# A nanobody against a Sphingomonas response regulator

The surface this nanobody covers is mainly one face of a helix, acidic at one end and nonpolar at the other, together with the loops around it. It belongs to a putative two-component response regulator from Sphingomonas. All structures and binding effects here are computed rather than measured, and may be mistaken.

Target sequence: MTVAGRVLCVDDEPFIRMVLAECVAGLGLEAVEAASGEEALDAFSPSAIDLLITDIRLGGISGWEVAELARALKPNLPIIYISGFPSGGEKLPDTIYLPKPFRPHELEDAVRKSLDSLAA

Starting nanobody: ELQLVESGGGLVQAGGSLTVSCAASGRTVRDYNMGWSRQAPGKERELVAVILRSGRTNYADTVKGRFTISRDNAKNTLYLQMNSLKPEDTAMYYCAAEDKETYQYAYWGQGTQVTVSG

Computed backbone of the complex, before any changes:
Amino acid sequence: MTVAGRVLCVDDEPFIRMVLAECVAGLGLEAVEAASGEEALDAFSPSAIDLLITDIRLGGISGWEVAELARALKPNLPIIYISGFPSGGEKLPDTIYLPKPFRPHELEDAVRKSLDSLAA
Amino acid sequence: ELQLVESGGGLVQAGGSLTVSCAASGRTVRDYNMGWSRQAPGKERELVAVILRSGRTNYADTVKGRFTISRDNAKNTLYLQMNSLKPEDTAMYYCAAEDKETYQYAYWGQGTQVTVSG
């Protein structure tokens, strides 16, 4: 009961990143923030990160590549992509796509769904 | 079909270095996301290093800064250079490749044993 899931939250926009972290914390989870794809890969730990939430457009490597690298180390890692643009370019199976703008409950529902699949 | 054979394992003192190799045949390693996994007795298999088709790499925290994955496309071979070895690195080391369509590790070698004494 004291071990909370850890969620890596990746967005280069500070306000959006804060919203992600607050939502994750509100669900009783620990948010690990990254402002770039490079920071996200440095912060990623397969034994410690249970969910990746990433913007697709980042200032360096894209959220697509962050997710591919994370899944290569943790093949069953749940992934939520957030984006302000329509996307048809994702390569990985079994991912959730949440378009911007999103309401807080939409993000919460995506996180709960991801963690339910992880707990099964 | 892609076939993988590991070699280069052995006994090494703590603090030492060792390189393990993975010879591939049937397909070129350039076309695959690949990785090294290890399994110690009584423990679950864990991925420790990966290299994507793009050449980007990532590492488990337990080996970051000590291990380096690389690929030689001309020799069709994947490598894991292991430095500053610790007794907890003792394990069977497996080379693996993802299926190009499912992104699941579908191709595995037989493994090579690395034992760190000390």
């Amino acid at each position: 009961m004291t071990v909370a899931g850890r969620v890596l939250c990746v967005d280069d926009e500070p306000f959006i990143r804060m919203v992600l972290a607050e939502c994750v914390a509100g669900l009783g989870l620990e948010a690990v923030e990254a402002a770039s794809g490079e920071e996200a890969l440095d912060a990623f730990s397969p034994s410690a990160i249970d969910l990746l939430i990433t913007d697709i457009r980042l200032g360096g490597i894209s959220g697509w590549e962050v997710a591919e690298l994370a899944r290569a180390l943790k093949p069953n890692l749940p992934i939520i992509y957030i984006s302000g643009f329509p996307s048809g370019g994702e390569k990985l199976p079994d991912t959730i796509y949440l378009p911007k703008p999103f309401r807080p409950h939409e993000l919460e529902d995506a996180v709960r769904k991801s963690l339910d699949s992880l707990a099964a | 079909e892609l076939q993988l054979v590991e070699s280069g394992g052995g006994l090494v003192q703590a603090g030492g270095s060792l390189t393990v190799s993975c010879a591939a045949s049937g397909r070129t390693v350039r076309d695959y996301n690949m990785g090294w996994s290890r399994q110690a007795p009584g423990k679950e298999r864990e991925l420790v290093a990966v290299i994507l088709r793009s050449g980007r790499t990532n590492y488990a925290d337990t080996v970051k800064g000590r291990f380096t994955i690389s690929r030689d496309n001309a020799k069709n071979t994947l490598y894991l250079q292991m430095n500053s070895l610790k007794p907890e690195d003792t394990a069977m080391y497996y080379c693996a490749a993802e299926d190009k369509e499912t992104y699941q590790y579908a191709y595995w070698g037989q493994g090579t044993q690395v034992t760190v004494s000390g």

Residues are numbered sequentially along each chain, not by an antibody scheme. Of the nanobody's binding loops, CDR1 touches target E68, CDR2 lies along the helix from target E65 to L73, and CDR3 reaches target A72, P75 and K91 to P93. Each step mutates the template, meaning the best design so far, and is compared with it. Mutations are always in the binder.

## The helix face and its rim

Step 1. Does the L52I variant bind the target less well than the starting template?

Prediction: No, it binds better. In CDR2, L52 rests against target E68 and L69, whereas I52 rests against E65 and L69. Isoleucine is similarly nonpolar but branches nearer the backbone, which may fit this stretch of helix better. L52I is carried forward.

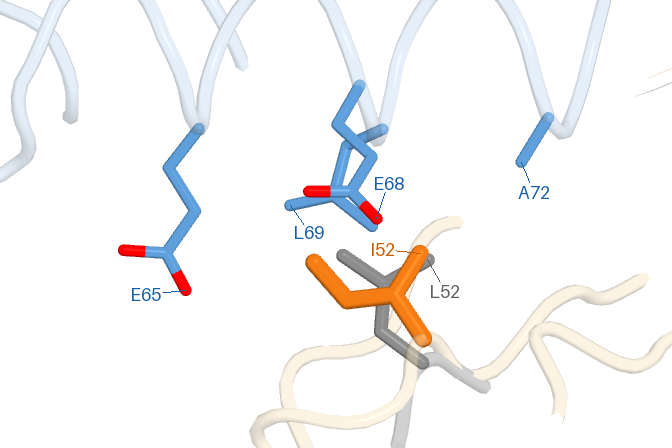
L52I, with the old side chain gray, the new one orange, and target E65, E68, L69 and A72 blue. Only one of the repeated predictions is pictured each time, with dashes for its possible hydrogen bonds; the text counts only contacts that most of the models share.

Step 2. For the V50A, R53D, Y105F variant, in which direction does binding change, if any?

Prediction: Steeply downward, with no reliable bound pose. In the template, V50 covers target A72 and L73, R53 forms a salt bridge with target E68, and Y105 hydrogen-bonds to the backbone of target A72. Lost packing, charge repulsion or the missing hydroxyl could each contribute.

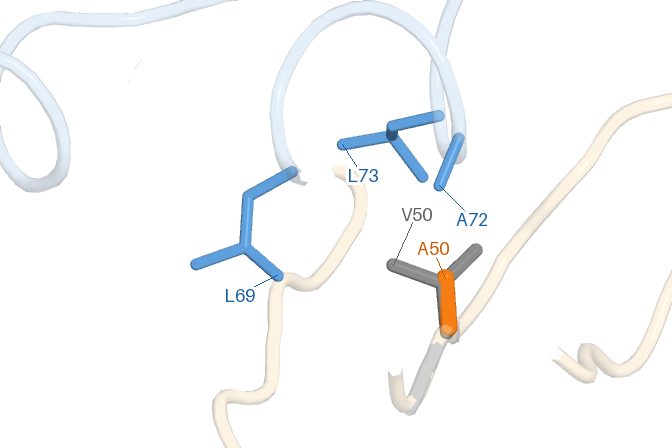
V50A, overlaid on the template's pose, with target L69, A72 and L73.

Step 3. Up, down or flat: binding after T102H?

Prediction: Far down. T102 in CDR3 only grazes target P93, yet the variant cannot be placed with confidence. The contacts do not explain so large an effect.

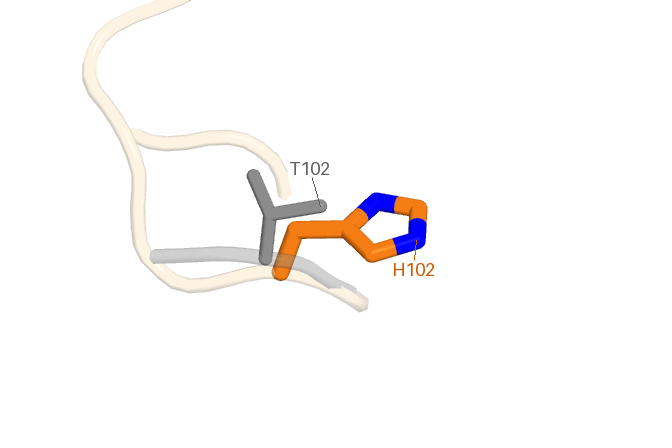
T102H, with no target residue near enough to be drawn.

Step 4. Do I52H, T102F and Y105I leave binding intact?

Prediction: No, they impair it severely, and no dependable pose emerges. The mutations replace I52, which lies against target E65 and L69, the peripheral T102, and Y105, which meets target A72 and P75. Isoleucine cannot supply the tyrosine's side-chain hydrogen bond, though that is only one possible cause.

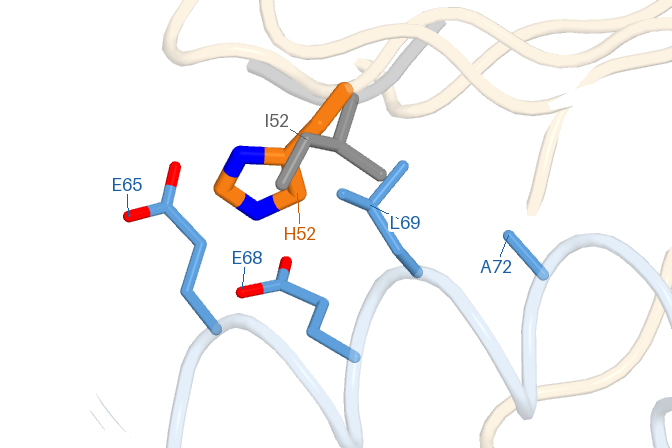
I52H, overlaid on the template's pose, with target E65, E68, L69 and A72.

## CDR3 and the target's loops

Step 5. Should Y103Q on its own be avoided?

Prediction: Yes, binding drops sharply. Y103 lies across target K91, L92 and P93. Q103 keeps L92 and P93 and hydrogen-bonds to target R71, while binder Q104 gains a hydrogen bond to target N76. Here the new polar contacts apparently fail to make up for the broad ring.

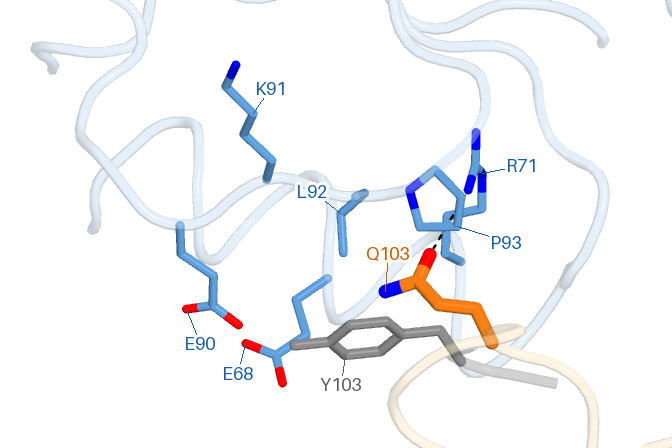
Y103Q, with target R71, K91, L92 and P93.

Step 6. May I ask whether R56Y, Y103W and Y105F reduce the binder's hold on the target?

Prediction: Yes, greatly, and the pose becomes uncertain. R56 in CDR2 leans on target I61 and forms a salt bridge with E65, which tyrosine cannot reproduce. The variant also enlarges the ring at 103 and removes the hydroxyl at 105, so the causes cannot be separated.

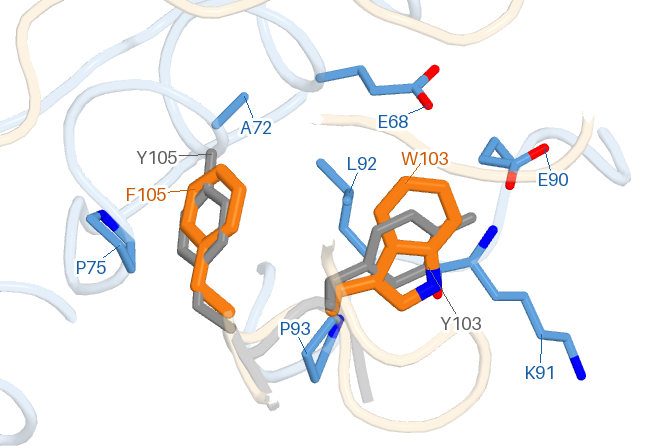
Y103W and Y105F, overlaid on the template's pose, with target A72, P75, K91, L92 and P93.

Step 7. Does the Y59T, E98D, T102Y variant bind less well than the template?

Prediction: Yes, far less well, with no trustworthy placement. The original residues only skim the target: Y59 at L73, E98 at R71 and A72, and T102 at P93. Such faint contacts leave the result unexplained.

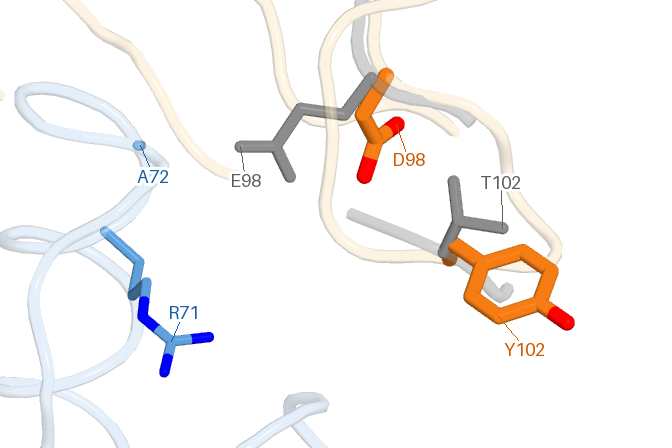
T102Y and E98D, overlaid on the template's pose, with target R71 and A72.

Step 8. For the N58H, Y103Q, Y105F variant, which way does binding move, if at all?

Prediction: Sharply downward, without a settled pose. N58 in CDR2 sits against target L69 and L73, while the tyrosines provide CDR3's main contacts. Y103Q alone is already predicted to be costly, so this says little about the other mutations.

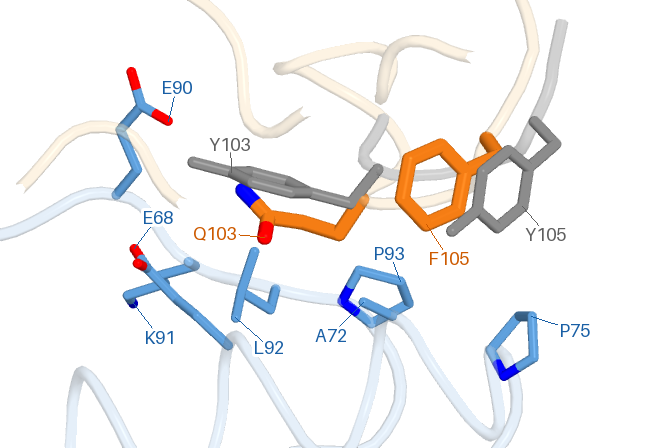
Y103Q and Y105F, with target A72, P75, K91, L92 and P93.

Step 9. Up, down or flat: binding after E98M, Y103G and Q104R?

Prediction: Down. The binder shifts, and G103 gives up the ring's contacts with target K91 to P93. Formerly marginal positions engage: M98 meets target E65, E68 and L69, and R104 forms salt bridges with target E68 and E90. Binder N33 switches its hydrogen bond from target E68 to E65, and binder L47 trades target L73 and P75 for A72. The new arrangement seems not to repay what it displaces.

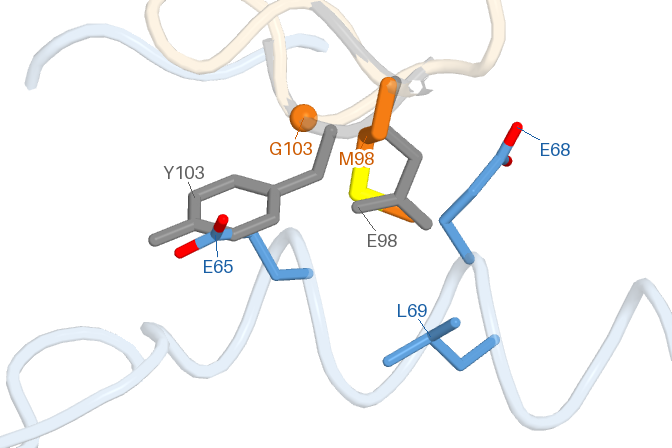
Y103G and E98M, with the template laid onto the new pose beside target E65, E68 and L69.

## Contacts along and beside the helix

Step 10. Does N58W leave binding intact?

Prediction: No, it impairs it badly. W58 keeps target L73 but loses L69, and binder L47, V50 and I52 lose target P75, A72 and E65, respectively. Despite new contacts from binder E98 and Q104, the bulky ring probably disturbs how CDR2 sits on the helix.

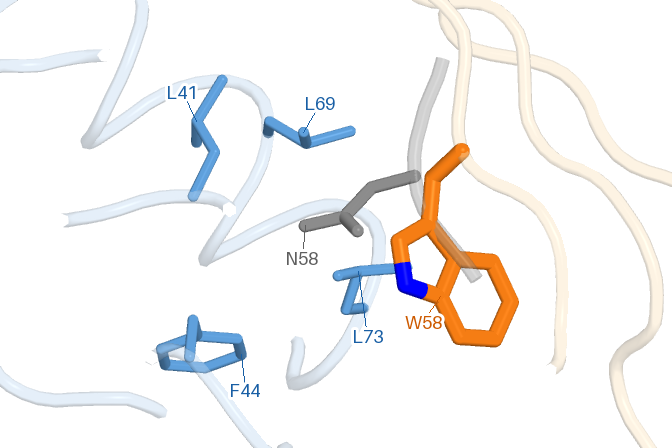
N58W, with target L41, F44, L69 and L73.

Step 11. Should the combination N33G, Y103L, Y105M be avoided?

Prediction: Yes, binding drops steeply and no credible pose remains. Glycine removes the CDR1 side chain that hydrogen-bonds to target E68, and CDR3 loses the rings facing target L92 and P75. Any of these losses may matter.

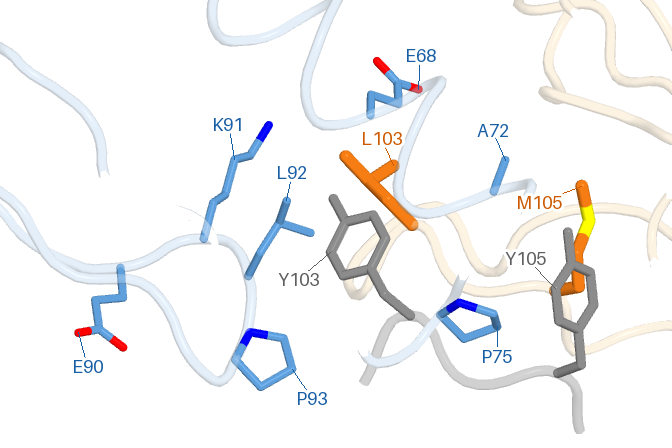
Y103L and Y105M, with target E68, A72, P75, L92 and P93.

Step 12. If I may ask, do Y59R, Y103A and Y105H loosen the binder's hold?

Prediction: Yes, the hold is much reduced, and the placement is unreliable. Alanine is probably too short to span target K91 to P93, histidine may miss the backbone of target A72, and arginine brings charge near nonpolar target L73. None is tested separately.

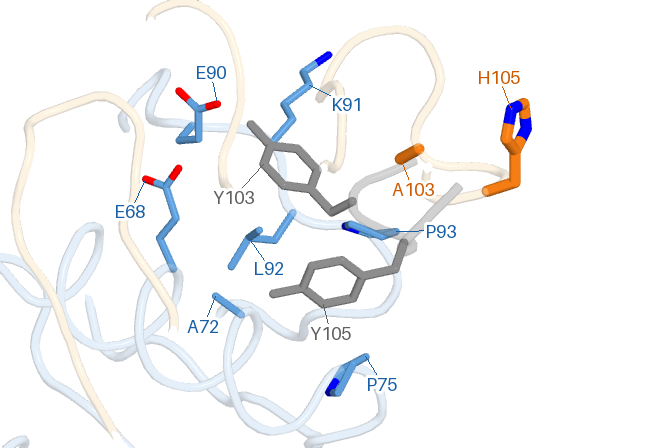
Y103A and Y105H, overlaid on the template's pose, with target A72, P75, K91, L92 and P93.

Step 13. Does the R53H, R56N, Y59L variant bind less well than the template?

Prediction: No, about as well. The salt bridges become hydrogen bonds, from H53 to target E68 and from N56 to target E65. L59, like Y59, only brushes target L73, and binder K64 gains hydrogen bonds to the backbone of target D42 and F44. Neutral polar partners seem able to serve the glutamates, at least in this combination. The template still carries only L52I.

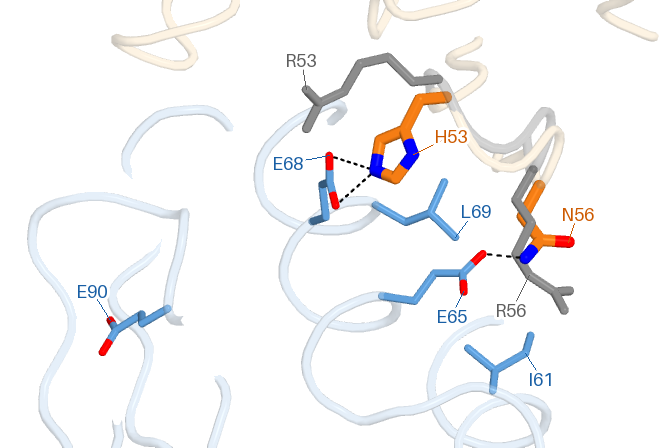
R56N and R53H, with target I61, E65, E68 and L69.

## Packing by CDR3 and CDR2

Step 14. For the Y103F variant, what is the direction of any change in binding?

Prediction: Downward. F103 retains target L92 but loses K91 and P93. Only the hydroxyl is removed, so it may help seat the ring along this loop.

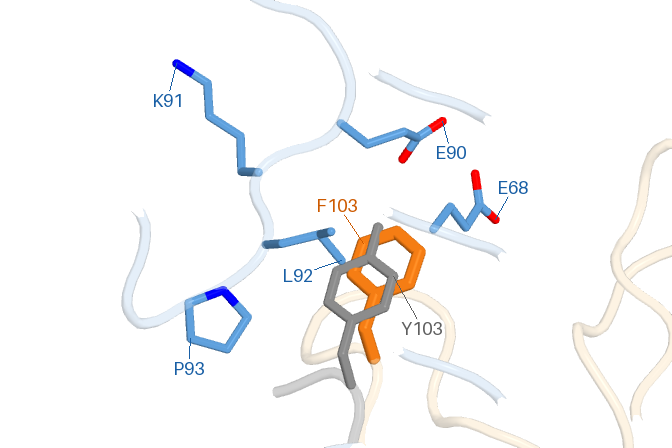
Y103F, with target E68, K91, L92 and P93.

Step 15. Up, down or flat: binding after V50I, T57L and Y103E?

Prediction: Far down, with no well-defined pose. Isoleucine may crowd target A72 and L73, and glutamate replaces a ring with negative charge near target E68 and E90. T57 has little contact to lose, just skimming target L69. The individual effects are unknown.

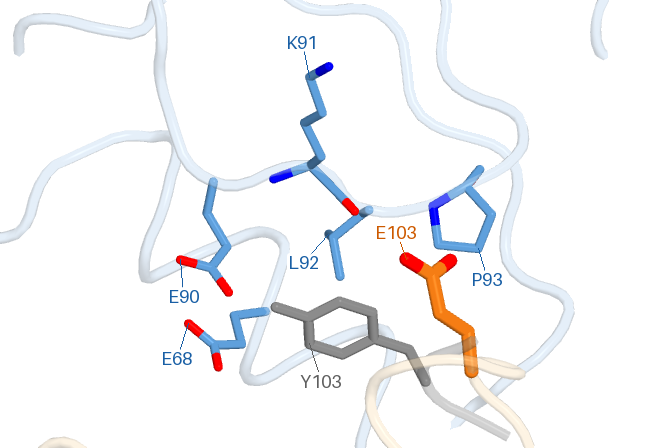
Y103E, overlaid on the template's pose, with target E68, E90, K91, L92 and P93.

Step 16. Do N58L, E98M and Y103Q leave binding intact?

Prediction: Yes, and they improve it. L58 keeps target L69 and L73 and also reaches L41 and F44. M98 remains marginal near target R71 and A72, and Q103 keeps only target L92. Binder N33 adds packing against target E68, and binder Q104 hydrogen-bonds to target N76.

Leucine filling a nonpolar patch is a plausible explanation, but no variant isolates it. Y103Q, unfavorable alone, is tolerated in this company. All three mutations join L52I in the template.

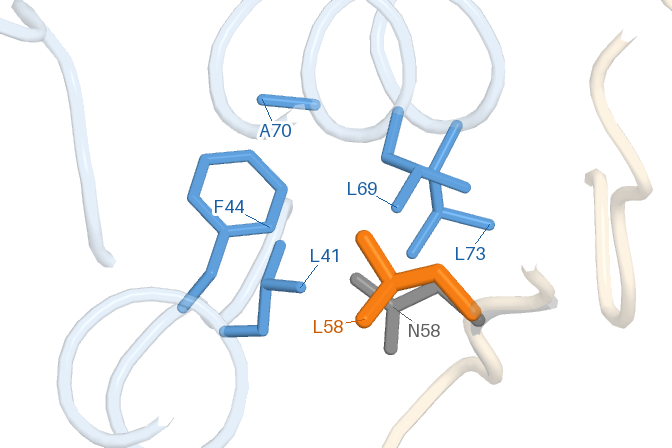
N58L, with target L41, F44, L69, A70 and L73.

Step 17. Should I52H be avoided?

Prediction: Yes, binding drops heavily. In this template I52 touches target E65, E68 and L69, and H52 loses E68. Binder N33 also stops packing against E68, and binder L47 leaves target L73 and P75, although binder D61 gains a hydrogen bond to target S47. A flat, polar ring seems to fit here poorly.

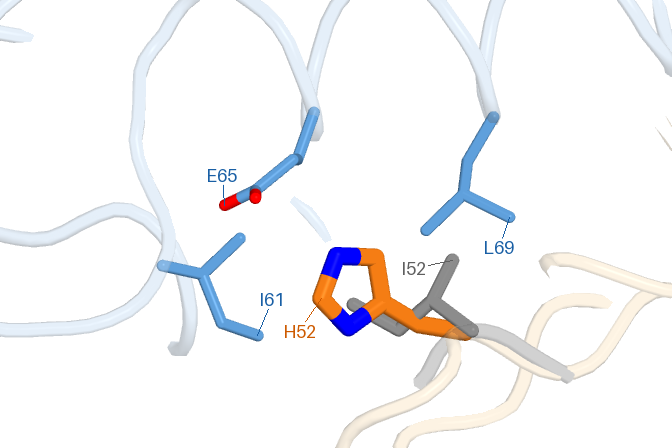
I52H, with the template laid onto the new pose beside target I61, E65 and L69.

Step 18. Might I ask whether I52L, R56L and L58Q weaken the binder's hold?

Prediction: Yes, by a wide margin. L52 loses target E65, and L56 loses target I61 and the salt bridge to E65. Q58 exchanges its nonpolar packing for a hydrogen bond to the backbone of target L41. Binder R53 and S54 also lose their polar links to target E68 and E65. The cost is probably shared between the acidic and nonpolar patches.

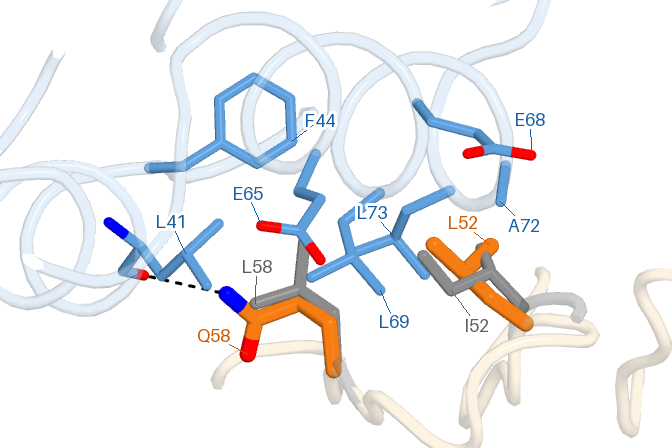
L58Q and I52L, with target L41, F44, E65, E68, L69 and L73.

## The whole interface

The best design is the one from step 16, carrying L52I, N58L, E98M and Y103Q. It is predicted to bind far better than the starting nanobody.

Final sequence: ELQLVESGGGLVQAGGSLTVSCAASGRTVRDYNMGWSRQAPGKERELVAVIIRSGRTLYADTVKGRFTISRDNAKNTLYLQMNSLKPEDTAMYYCAAMDKETQQYAYWGQGTQVTVSG

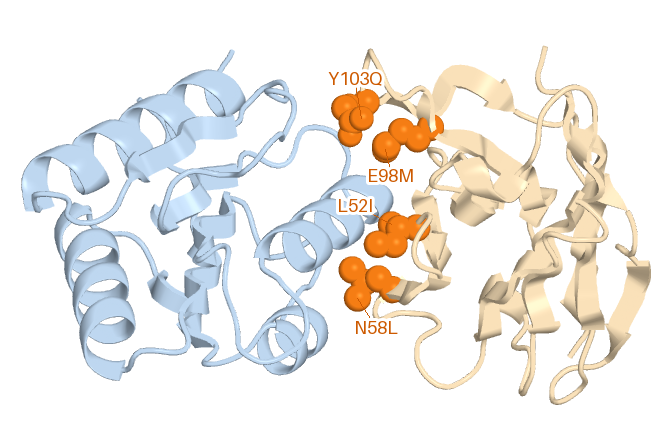
The final complex, with the target pale blue, the binder pale orange, and the side chains that differ from the start as orange spheres.

The predictions favor medium-sized aliphatic side chains in CDR2. Isoleucine at binder position 52, against target L69 and the neighboring glutamates, is the only gain shown by a lone mutation. Leucine at 58 appears to suit the patch of target L41, F44, L69 and L73, while binder V50 and framework L47 cover target A72, L73 and P75.

At target E65 and E68, the predictions favor positive charges or hydrogen-bond donors, supplied by binder N33, R53, S54 and R56. Around the rim, binder D61 bonds to target S45, Q104 to target N76, and Y105 to the backbone of target A72. Every variant that replaces Y105 loses its pose, so the tyrosine seems worth keeping, although it is never changed alone. At binder 103, tyrosine beats phenylalanine and glutamine in direct comparisons, and glutamine does well only alongside L58 and M98.

The predictions argue against histidine at binder 52 or 102, tryptophan at 58 and, less certainly, acidic residues facing the target's glutamates. They also warn against judging a mutation by its new hydrogen bonds, since several variants gain them while losing packing and are predicted to bind less well.